# Side-chain swaps in a minibinder against an HMA domain-containing protein

The target is an HMA domain-containing protein from Polaribacter glomeratus.

Target sequence: MNKKKKKMKTKNNEKKSLRKTISYLFFFIILIFSNCNKDDTQPNCGCDSETKAIINESTQLIGAITYKEQTQSNSYYTNRYWITITDSSCSNCAQHMIVCNEDLITNEILSILNSQTSLNVKFSGELKEVCEKRFDISNISYQLLTLTKIELQ

Starting binder sequence: EEFGEEFFREFSPLGEEPSDEEIDRFMRRNYDRYIRLYGERGVDPEDVRQFLNVVYEHYAFGLPLEEVARKYSEVLKDPRARELFERFVRRLRQ

Computed backbone of the complex, before any changes:
């Protein structure tokens, strides 16, 4: 009885101390993971997500800007401006970029798009991952674009 | 029977304006299948692939018919792949 009570007291004290120590370590581990997760407040995809690539203002690319209207059957990033780059050396290559900050699109460009379905522009910006993925055909990409500069070619 | 009847018969139920999910499901199910089917009939598999990419870009991204025709007309080398494309263009103009 006394040997079992001493073993139980010692074992219980070690278990309580070990449980308190493990609890504090687990609590510290949770706090460490919470601090590591501060950067995860930024969404993994979308216009507010991490920049995946940069099109520099010094190198600017040329693409065709269009307005994608919503239809009864198609709602994939509709009612937004898209810029598409194709490559004449690759017939099935396309990079579709969906504009996040449409306020950067100038009134001059908007005026021309009232009378034309597409218009070549020079642009730069930050590329971000789309949230909704489409069927993956080779050499076709979809990205979100936060413009830094856009102008008539 | 006109060449490509399997594709056009099976695509027809999607109608003139398939939803994004409908076109994506159709392509996930059938993309590789048509490449094999028409490849086994002697059509260049890359040209069949490019035809299917044209169909997808038109319905999924709204690529205009005139741009579709211009972009791929020089790339499709196999006469039967060009026949698929010409039949597709005729369907869209109806």
């Amino acid at each position: 009885m006394n040997k079992k009570k001493k073993k139980m007291k010692t074992k219980n004290n070690e278990k309580k101390s070990l449980r308190k120590t493990i609890s504090y370590l687990f609590f510290f581990i949770i706090l460490i993971f919470s601090n590591c997760n501060k950067d995860d407040t930024q969404p993994n995809c979308g216009c507010d997500s991490e920049t995946k690539a940069i099109i520099n203002e010094s190198t600017q690319l040329i693409g065709a800007i269009t307005y994608k209207e919503q239809t009864q059957s198609n709602s994939y990033y509709t009612n937004r401006y898209w810029i598409t780059i194709t490559d004449s050396s690759c017939s099935n290559c396309a990079q579709h970029m969906i504009v996040c900050n449409e306020d950067l699109i100038t009134n001059e460009i908007l005026s021309i798009l009232n009378s034309q379905t597409s218009l070549n522009v020079k642009f730069s910006g930050e590329l971000k991952e789309v949230c909704e993925k489409r069927f993956d055909i080779s050499n076709i990409s979809y990205q979100l674009l936060t413009l830094t500069k856009i102008e008539l070619q | 029977e006109e060449f490509g009847e399997e594709f056009f018969r099976e695509f027809s139920p999607l109608g003139e304006e398939p939803s994004d999910e409908e076109i994506d499901r159709f392509m996930r199910r059938n993309y590789d299948r048509y490449i094999r089917l028409y490849g086994e009939r002697g059509v260049d598999p890359e040209d069949v692939r490019q035809f299917l990419n044209v169909v997808y870009e038109h319905y999924a991204f709204g690529l205009p018919l005139e741009e579709v025709a211009r972009k791929y007309s020089e790339v499709l080398k196999d006469p039967r792949a060009r026949e698929l494309f010409e039949r597709f263009v005729r369907r869209l103009r109806q």

All structures and binding outcomes here are predicted from models of the target–binder complex, not measured.

## Asp20→Leu/Val75→Phe

What happens when the binder takes Asp20→Leu in helix 2 and Val75→Phe in helix 4?

Prediction: Computed affinity increases greatly. Asp20 formed a salt bridge with target Arg134 and hydrogen-bonded to the backbone of Ser75 and Tyr76; leucine instead rests against Asn74, Ser75 and Tyr76. Phe75 extends valine's contact with target Ser91 to Asn92, and binder Asp24 trades its Arg134 salt bridge for a hydrogen bond to Tyr76. Added nonpolar contact may help, though neither swap can be credited alone. This candidate becomes the template, the best design so far, on which further swaps are made.

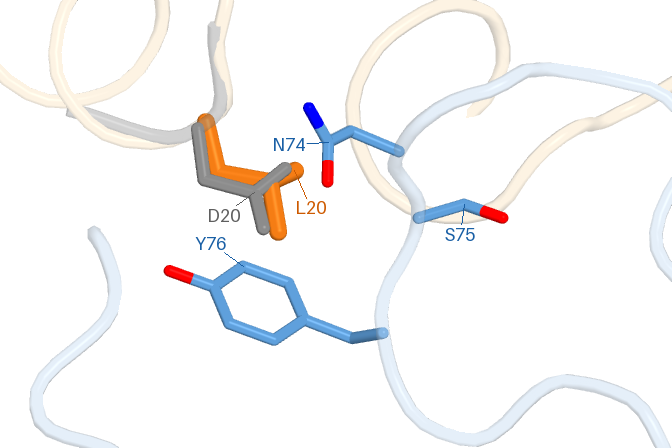
Asp20→Leu near target Asn74, Ser75 and Tyr76, with the old binder laid onto the new pose (old side chain gray, new orange, target residues blue). Only one of the repeated predictions is pictured each time, with dashes for its possible hydrogen bonds; the text goes by what most predictions agree on, which may be fewer bonds.

## Asp24→Trp/Glu57→His

How does the template respond to Asp24→Trp in helix 2 with Glu57→His in helix 3?

Prediction: The pair is expected to reduce affinity sharply. Asp24 hydrogen-bonded to target Tyr76 and lay against Arg134, while Glu57 only grazed His96, Ile137 and Tyr142. The candidate has no reliable placement on the target. Tryptophan may crowd a snug polar site, but histidine could also be responsible.

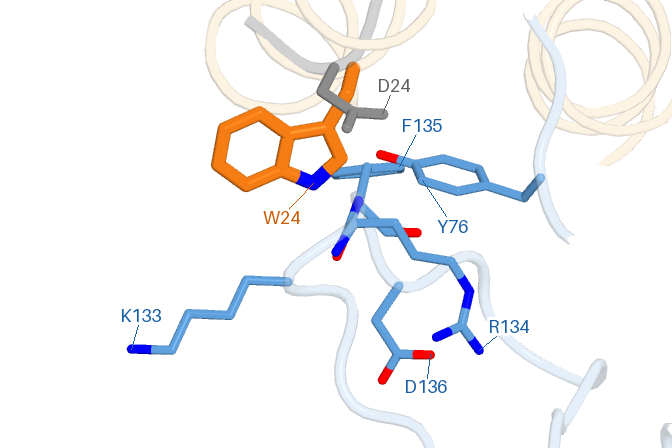
Asp24→Trp laid onto the template's pose, near target Tyr76, Arg134 and Phe135.

## Met27→Leu

What does Met27→Leu do in helix 2?

Prediction: It is computed to be highly unfavorable. Met27 lay against target Phe135, and with leucine the model finds no dependable binding arrangement. Both are hydrophobic, so methionine's longer, flexible, unbranched shape probably matters.

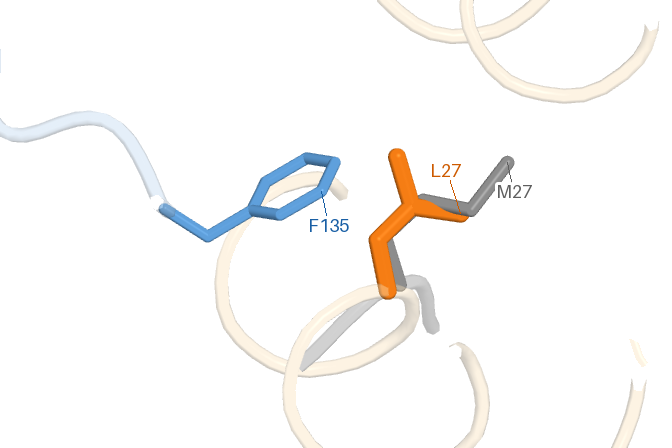
Met27→Leu beside target Phe135.

## Glu17→Tyr

Does Glu17→Tyr, in the loop before helix 2, change binding?

Prediction: Predicted affinity is essentially unchanged. Glu17 hydrogen-bonded to target Ser73, whereas tyrosine makes no lasting contact. Binder Glu67 gains a salt bridge with target Lys68, so the lost bond may be minor or offset. The template keeps Glu17.

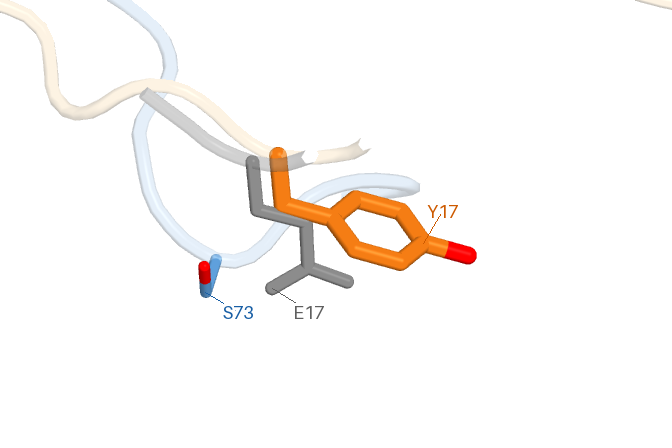
Glu17→Tyr beside target Ser73.

## Met27→Ser

How does the binder fare with Met27→Ser?

Prediction: The swap is predicted to impair binding severely, and no trustworthy pose emerges. Small, polar serine is unlikely to cover target Phe135 as methionine did. Together with leucine's result, this suggests a need for both reach and nonpolar surface.

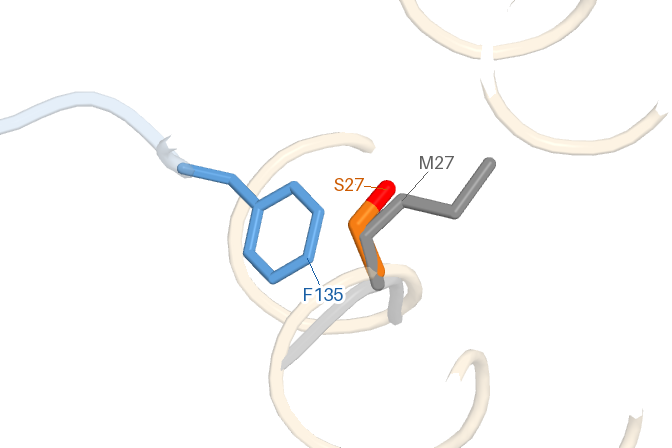
Met27→Ser laid onto the template's pose, beside target Phe135.

## Arg28→Lys/Gly62→Arg

What follows from Arg28→Lys in helix 2 and Gly62→Arg in the loop after helix 3?

Prediction: The combination is computed to be about neutral. Lysine keeps arginine's contact with target Phe135 but drops its hydrogen bond to the Lys133 backbone. Position 62 only brushes the target with either residue, which may explain why it accepts a long side chain. Neither swap is carried forward.

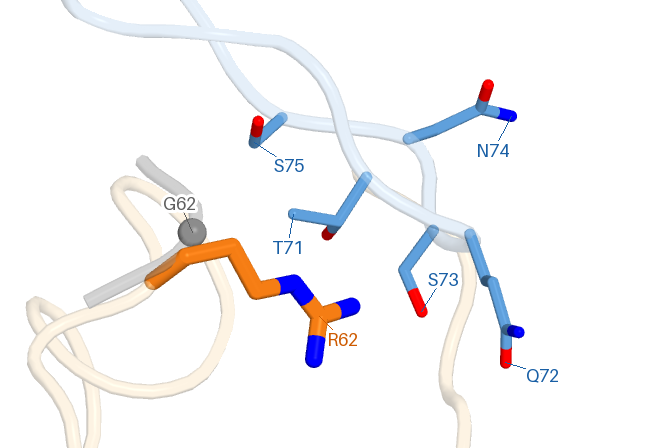
Gly62→Arg near target Thr71, Gln72, Ser73, Asn74 and Ser75.

## His58→Asp

What is the effect of His58→Asp in helix 3?

Prediction: Expected affinity falls steeply. His58 hydrogen-bonded to target Gln72 through its own backbone, which aspartate could also do, so this contact does not explain why the pose becomes uncertain. Aspartate's charge or lower helix propensity might unsettle the binder.

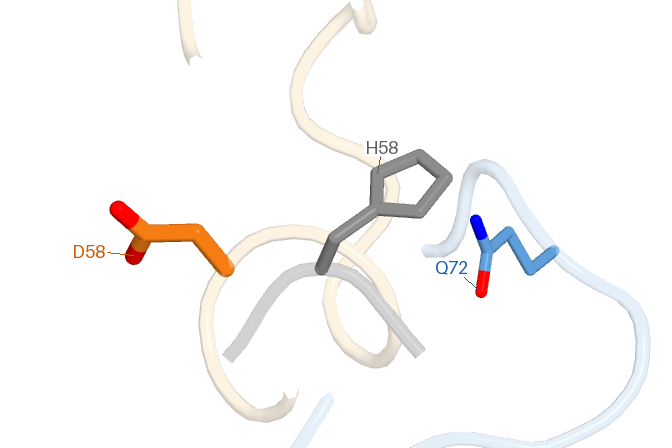
His58→Asp laid onto the template's pose, beside target Gln72.

## Tyr56→Ile

Where does Tyr56→Ile, in helix 3, leave the design?

Prediction: Predicted affinity decreases greatly. Tyr56 hydrogen-bonded to the backbone of target Phe135 and nestled against Phe135 and Ile137. Isoleucine touches Phe135 and Ile140 but cannot make that bond. The binder shifts, pulling its Leu20 from target Asn74 and Ser75 and breaking its Asp24 bond to Tyr76. Tyrosine's ring and hydroxyl appear to hold the binder in register.

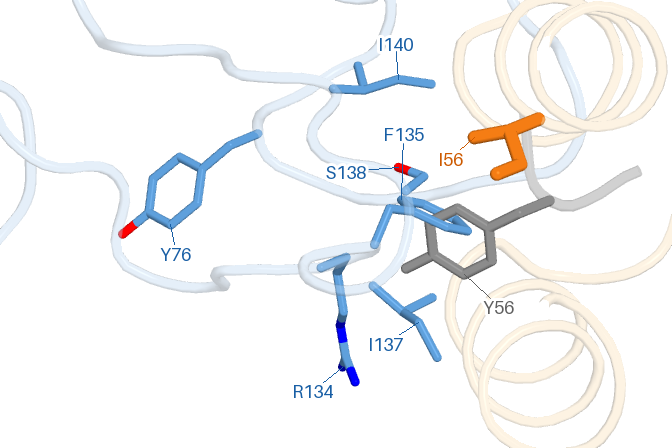
Tyr56→Ile among target Phe135, Ile137, Ser138 and Ile140.

## Ala60→Glu/Glu67→Ser

What comes of Ala60→Glu in helix 3 plus Glu67→Ser in helix 4?

Prediction: Together they are computed to be strongly unfavorable, leaving no credible pose. Ala60 sat against target Tyr76, joined by a backbone-to-backbone hydrogen bond, while Glu67 had no persistent target contact. A larger, charged residue at such close quarters is the likelier cause, though the swaps are not separated.

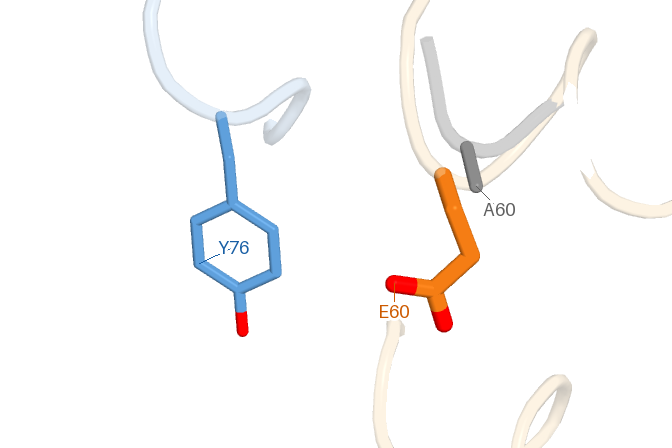
Ala60→Glu beside target Tyr76.

## Tyr31→Phe/Arg49→Pro

How do Tyr31→Phe in helix 2 and Arg49→Pro in helix 3 affect binding?

Prediction: They are expected to reduce affinity drastically, and the binder's placement becomes unreliable. Tyr31 touched target Phe135 and hydrogen-bonded to Ser138, which Arg49 only skimmed. Phenylalanine lacks the hydroxyl and proline tends to disrupt helices, so either could contribute.

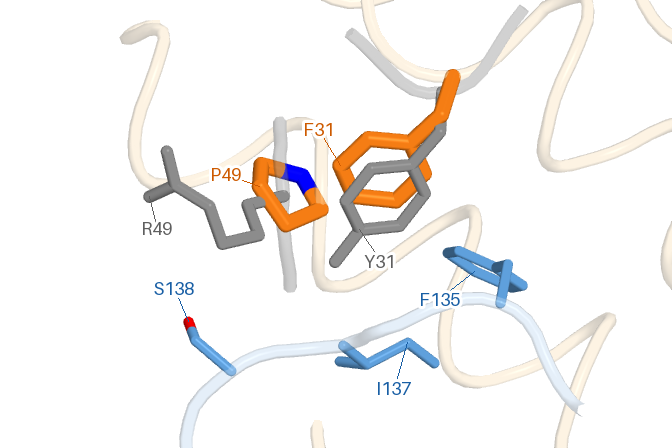
Tyr31→Phe/Arg49→Pro near target Phe135, Ile137 and Ser138.

## Arg28→Val

What difference does Arg28→Val make?

Prediction: Computed affinity holds about level. Valine still meets target Phe135, without arginine's hydrogen bond to the Lys133 backbone. As with lysine, nonpolar contact seems sufficient, and positive charge looks optional. The template retains Arg28.

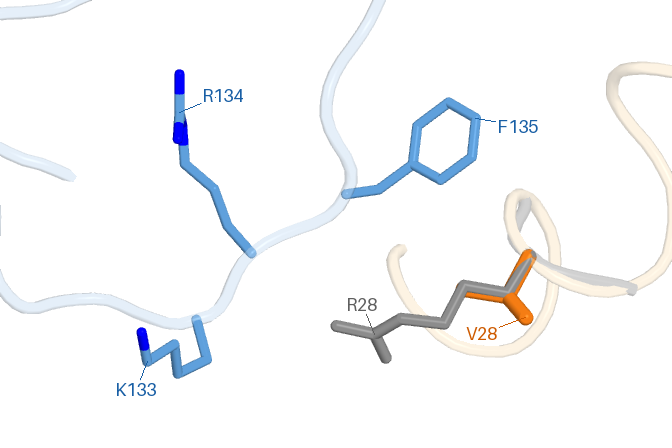
Arg28→Val near target Lys133, Arg134 and Phe135.

## Asn53→Phe

How does Asn53→Phe play out in helix 3?

Prediction: It is predicted to impair binding badly. Asn53 leaned on target Ile137 and hydrogen-bonded to the Ser138 backbone; with phenylalanine, no convincing pose is found. The ring is probably too bulky for this partly polar site.

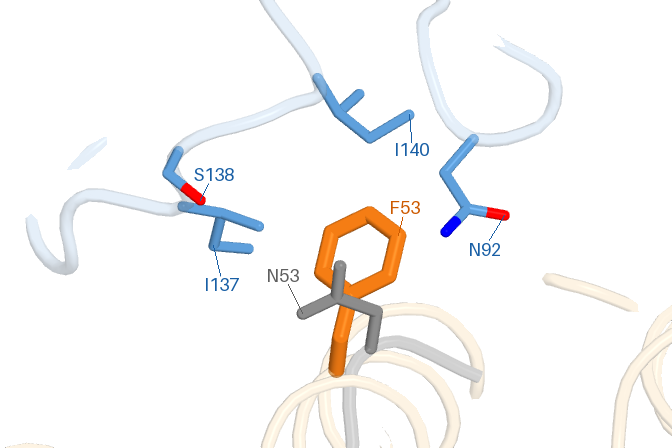
Asn53→Phe near target Asn92, Ile137, Ser138 and Ile140.

## Tyr56→Ala

What does the model make of Tyr56→Ala?

Prediction: Predicted affinity drops heavily, and the pose is uncertain. A methyl group can replace neither tyrosine's hydrogen bond to target Phe135 nor its broad contact with Phe135 and Ile137. Like isoleucine, it points to a need for the whole tyrosine side chain.

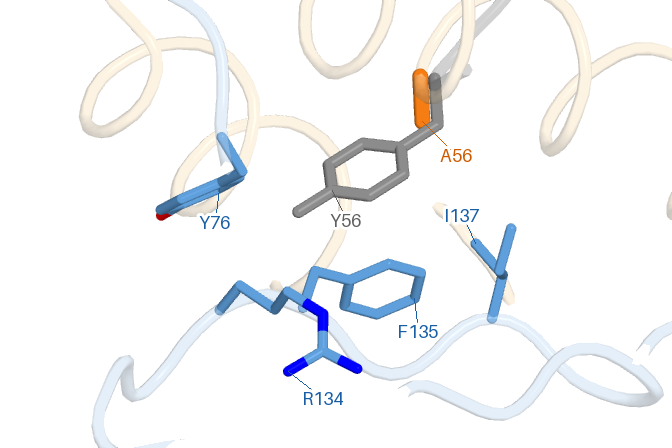
Tyr56→Ala laid onto the template's pose, near target Tyr76, Arg134, Phe135 and Ile137.

## Ala60→Trp

What happens with Ala60→Trp?

Prediction: The swap is computed to be very unfavorable. Tryptophan touches target Arg134 as well as Tyr76, but the backbone hydrogen bond to Tyr76 disappears, as does the one from binder Asp24. Bulk here probably prevents close approach, which would also fit the glutamate candidate.

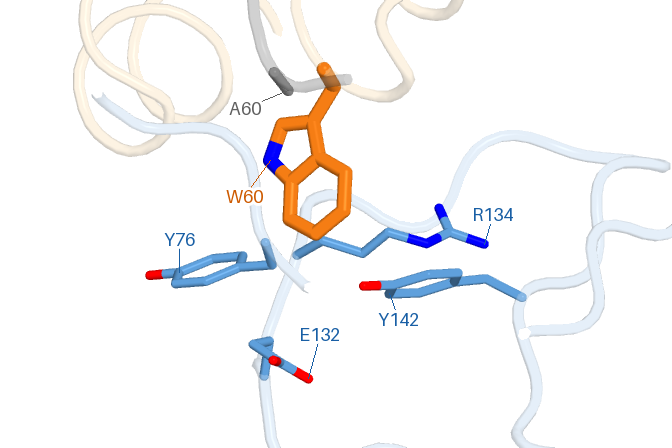
Ala60→Trp among target Tyr76, Glu132, Arg134 and Tyr142.

## Asn53→Asp

How does the template take Asn53→Asp?

Prediction: The swap is expected to enhance affinity. Aspartate keeps the contact with target Ile137 but loses the hydrogen bond to the Ser138 backbone. Binder Arg49 settles against Ser138, while binder Gln50 lets go of target Asn92. These changes do not clearly explain the gain, although aspartate preserves the compact, polar shape that phenylalanine lacked. This candidate is the new template.

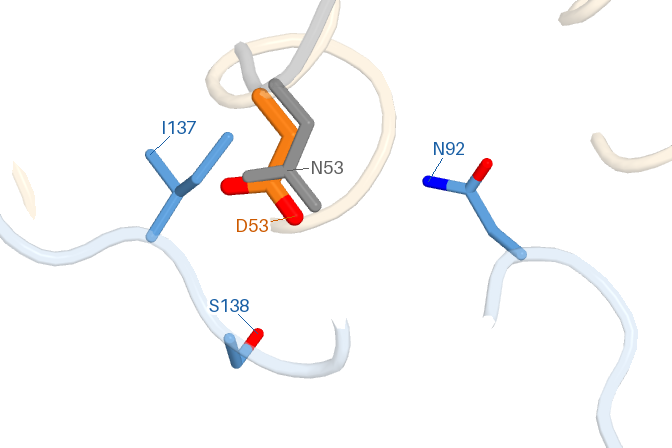
Asn53→Asp near target Asn92, Ile137 and Ser138.

## Ser19→Val

Does Ser19→Val, just before helix 2, alter binding?

Prediction: Expected affinity decreases greatly. Both residues only graze target Asn74, so direct contact offers little explanation. Farther away, binder Arg28 loses its bond to target Lys133, and binder Arg49 leaves Ser138. Serine often caps the start of a helix, and losing such a cap might disturb helix 2.

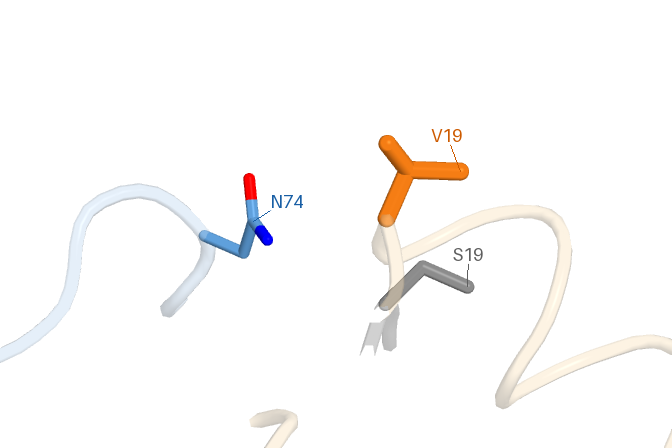
Ser19→Val beside target Asn74.

## Tyr72→Leu

What results from Tyr72→Leu in helix 4?

Prediction: It is predicted to improve binding. Neither the template's tyrosine nor leucine holds a stable target contact, so the effect is probably indirect. Binder Gln50 now touches target Ser91 and hydrogen-bonds to its backbone, and binder Asp53 bonds to Ser138. The smaller residue may let helix 3 settle better. This candidate becomes the template.

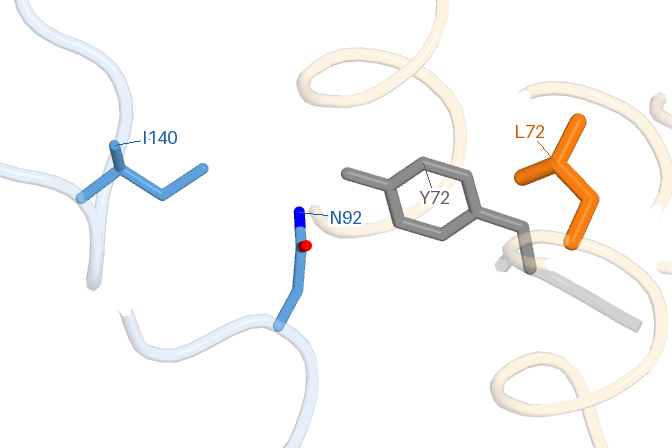
Tyr72→Leu near target Asn92 and Ile140.

## Phe61→Tyr

What does Phe61→Tyr do in helix 3?

Prediction: Predicted affinity barely moves. Both rings sit among target Tyr76, Tyr77, Trp82, Arg134 and Tyr142, and tyrosine adds a hydrogen bond to Arg134. That bond may only repay the cost of taking the hydroxyl out of water. The template keeps Phe61.

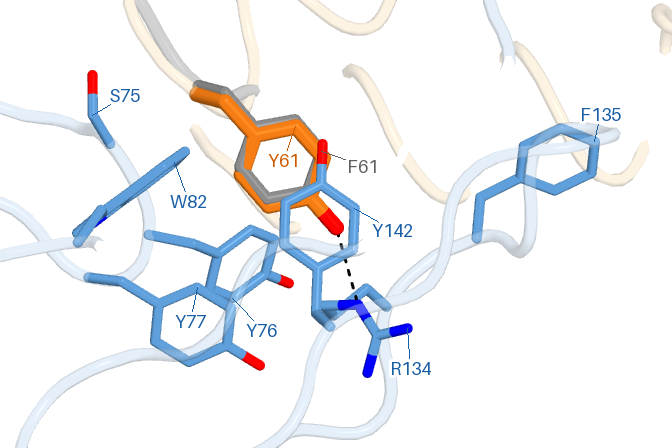
Phe61→Tyr among target Tyr76, Tyr77, Trp82, Arg134 and Tyr142.

## The resulting design

The best design carries Asp20→Leu/Asn53→Asp/Tyr72→Leu/Val75→Phe. Its interface is modelled with confidence, and its predicted affinity is far higher than that of the starting binder.

Final binder sequence: EEFGEEFFREFSPLGEEPSLEEIDRFMRRNYDRYIRLYGERGVDPEDVRQFLDVVYEHYAFGLPLEEVARKLSEFLKDPRARELFERFVRRLRQ

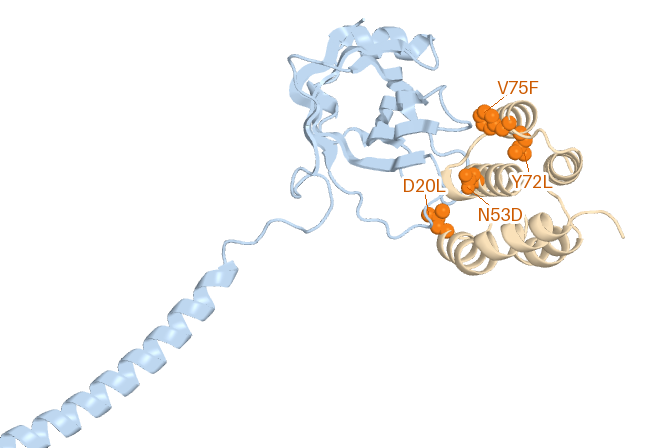
The whole final complex, with the target pale blue, the binder pale orange and side chains that differ from the start as orange spheres.

## What this target wants

The predictions favor enclosing target Phe135 with binder Met27, Tyr31 and Tyr56. Position 27 prefers a long, flexible, nonpolar side chain, and position 56 a tyrosine that also bonds to the target backbone. Neighboring position 28 is more permissive.

Around target Tyr76, they favor a small Ala60, a hydrogen-bonding Asp24 and an aromatic ring at binder position 61, either phenylalanine or tyrosine. Leu20 on this loop and Phe75 against target Ser91 and Asn92 are favored as a pair. Beside target Ile137 and Ser138, binder position 53 does best with compact, polar aspartate, and leucine at binder position 72 seems to help indirectly.

The predictions argue against bulk at binder positions 53 and 60, against shortening Met27 or Tyr56, and against Ser19→Val and His58→Asp, whose side chains appear to matter despite little direct contact. Tryptophan at 24 and proline at 49 are also suspect, though each appears only alongside another swap.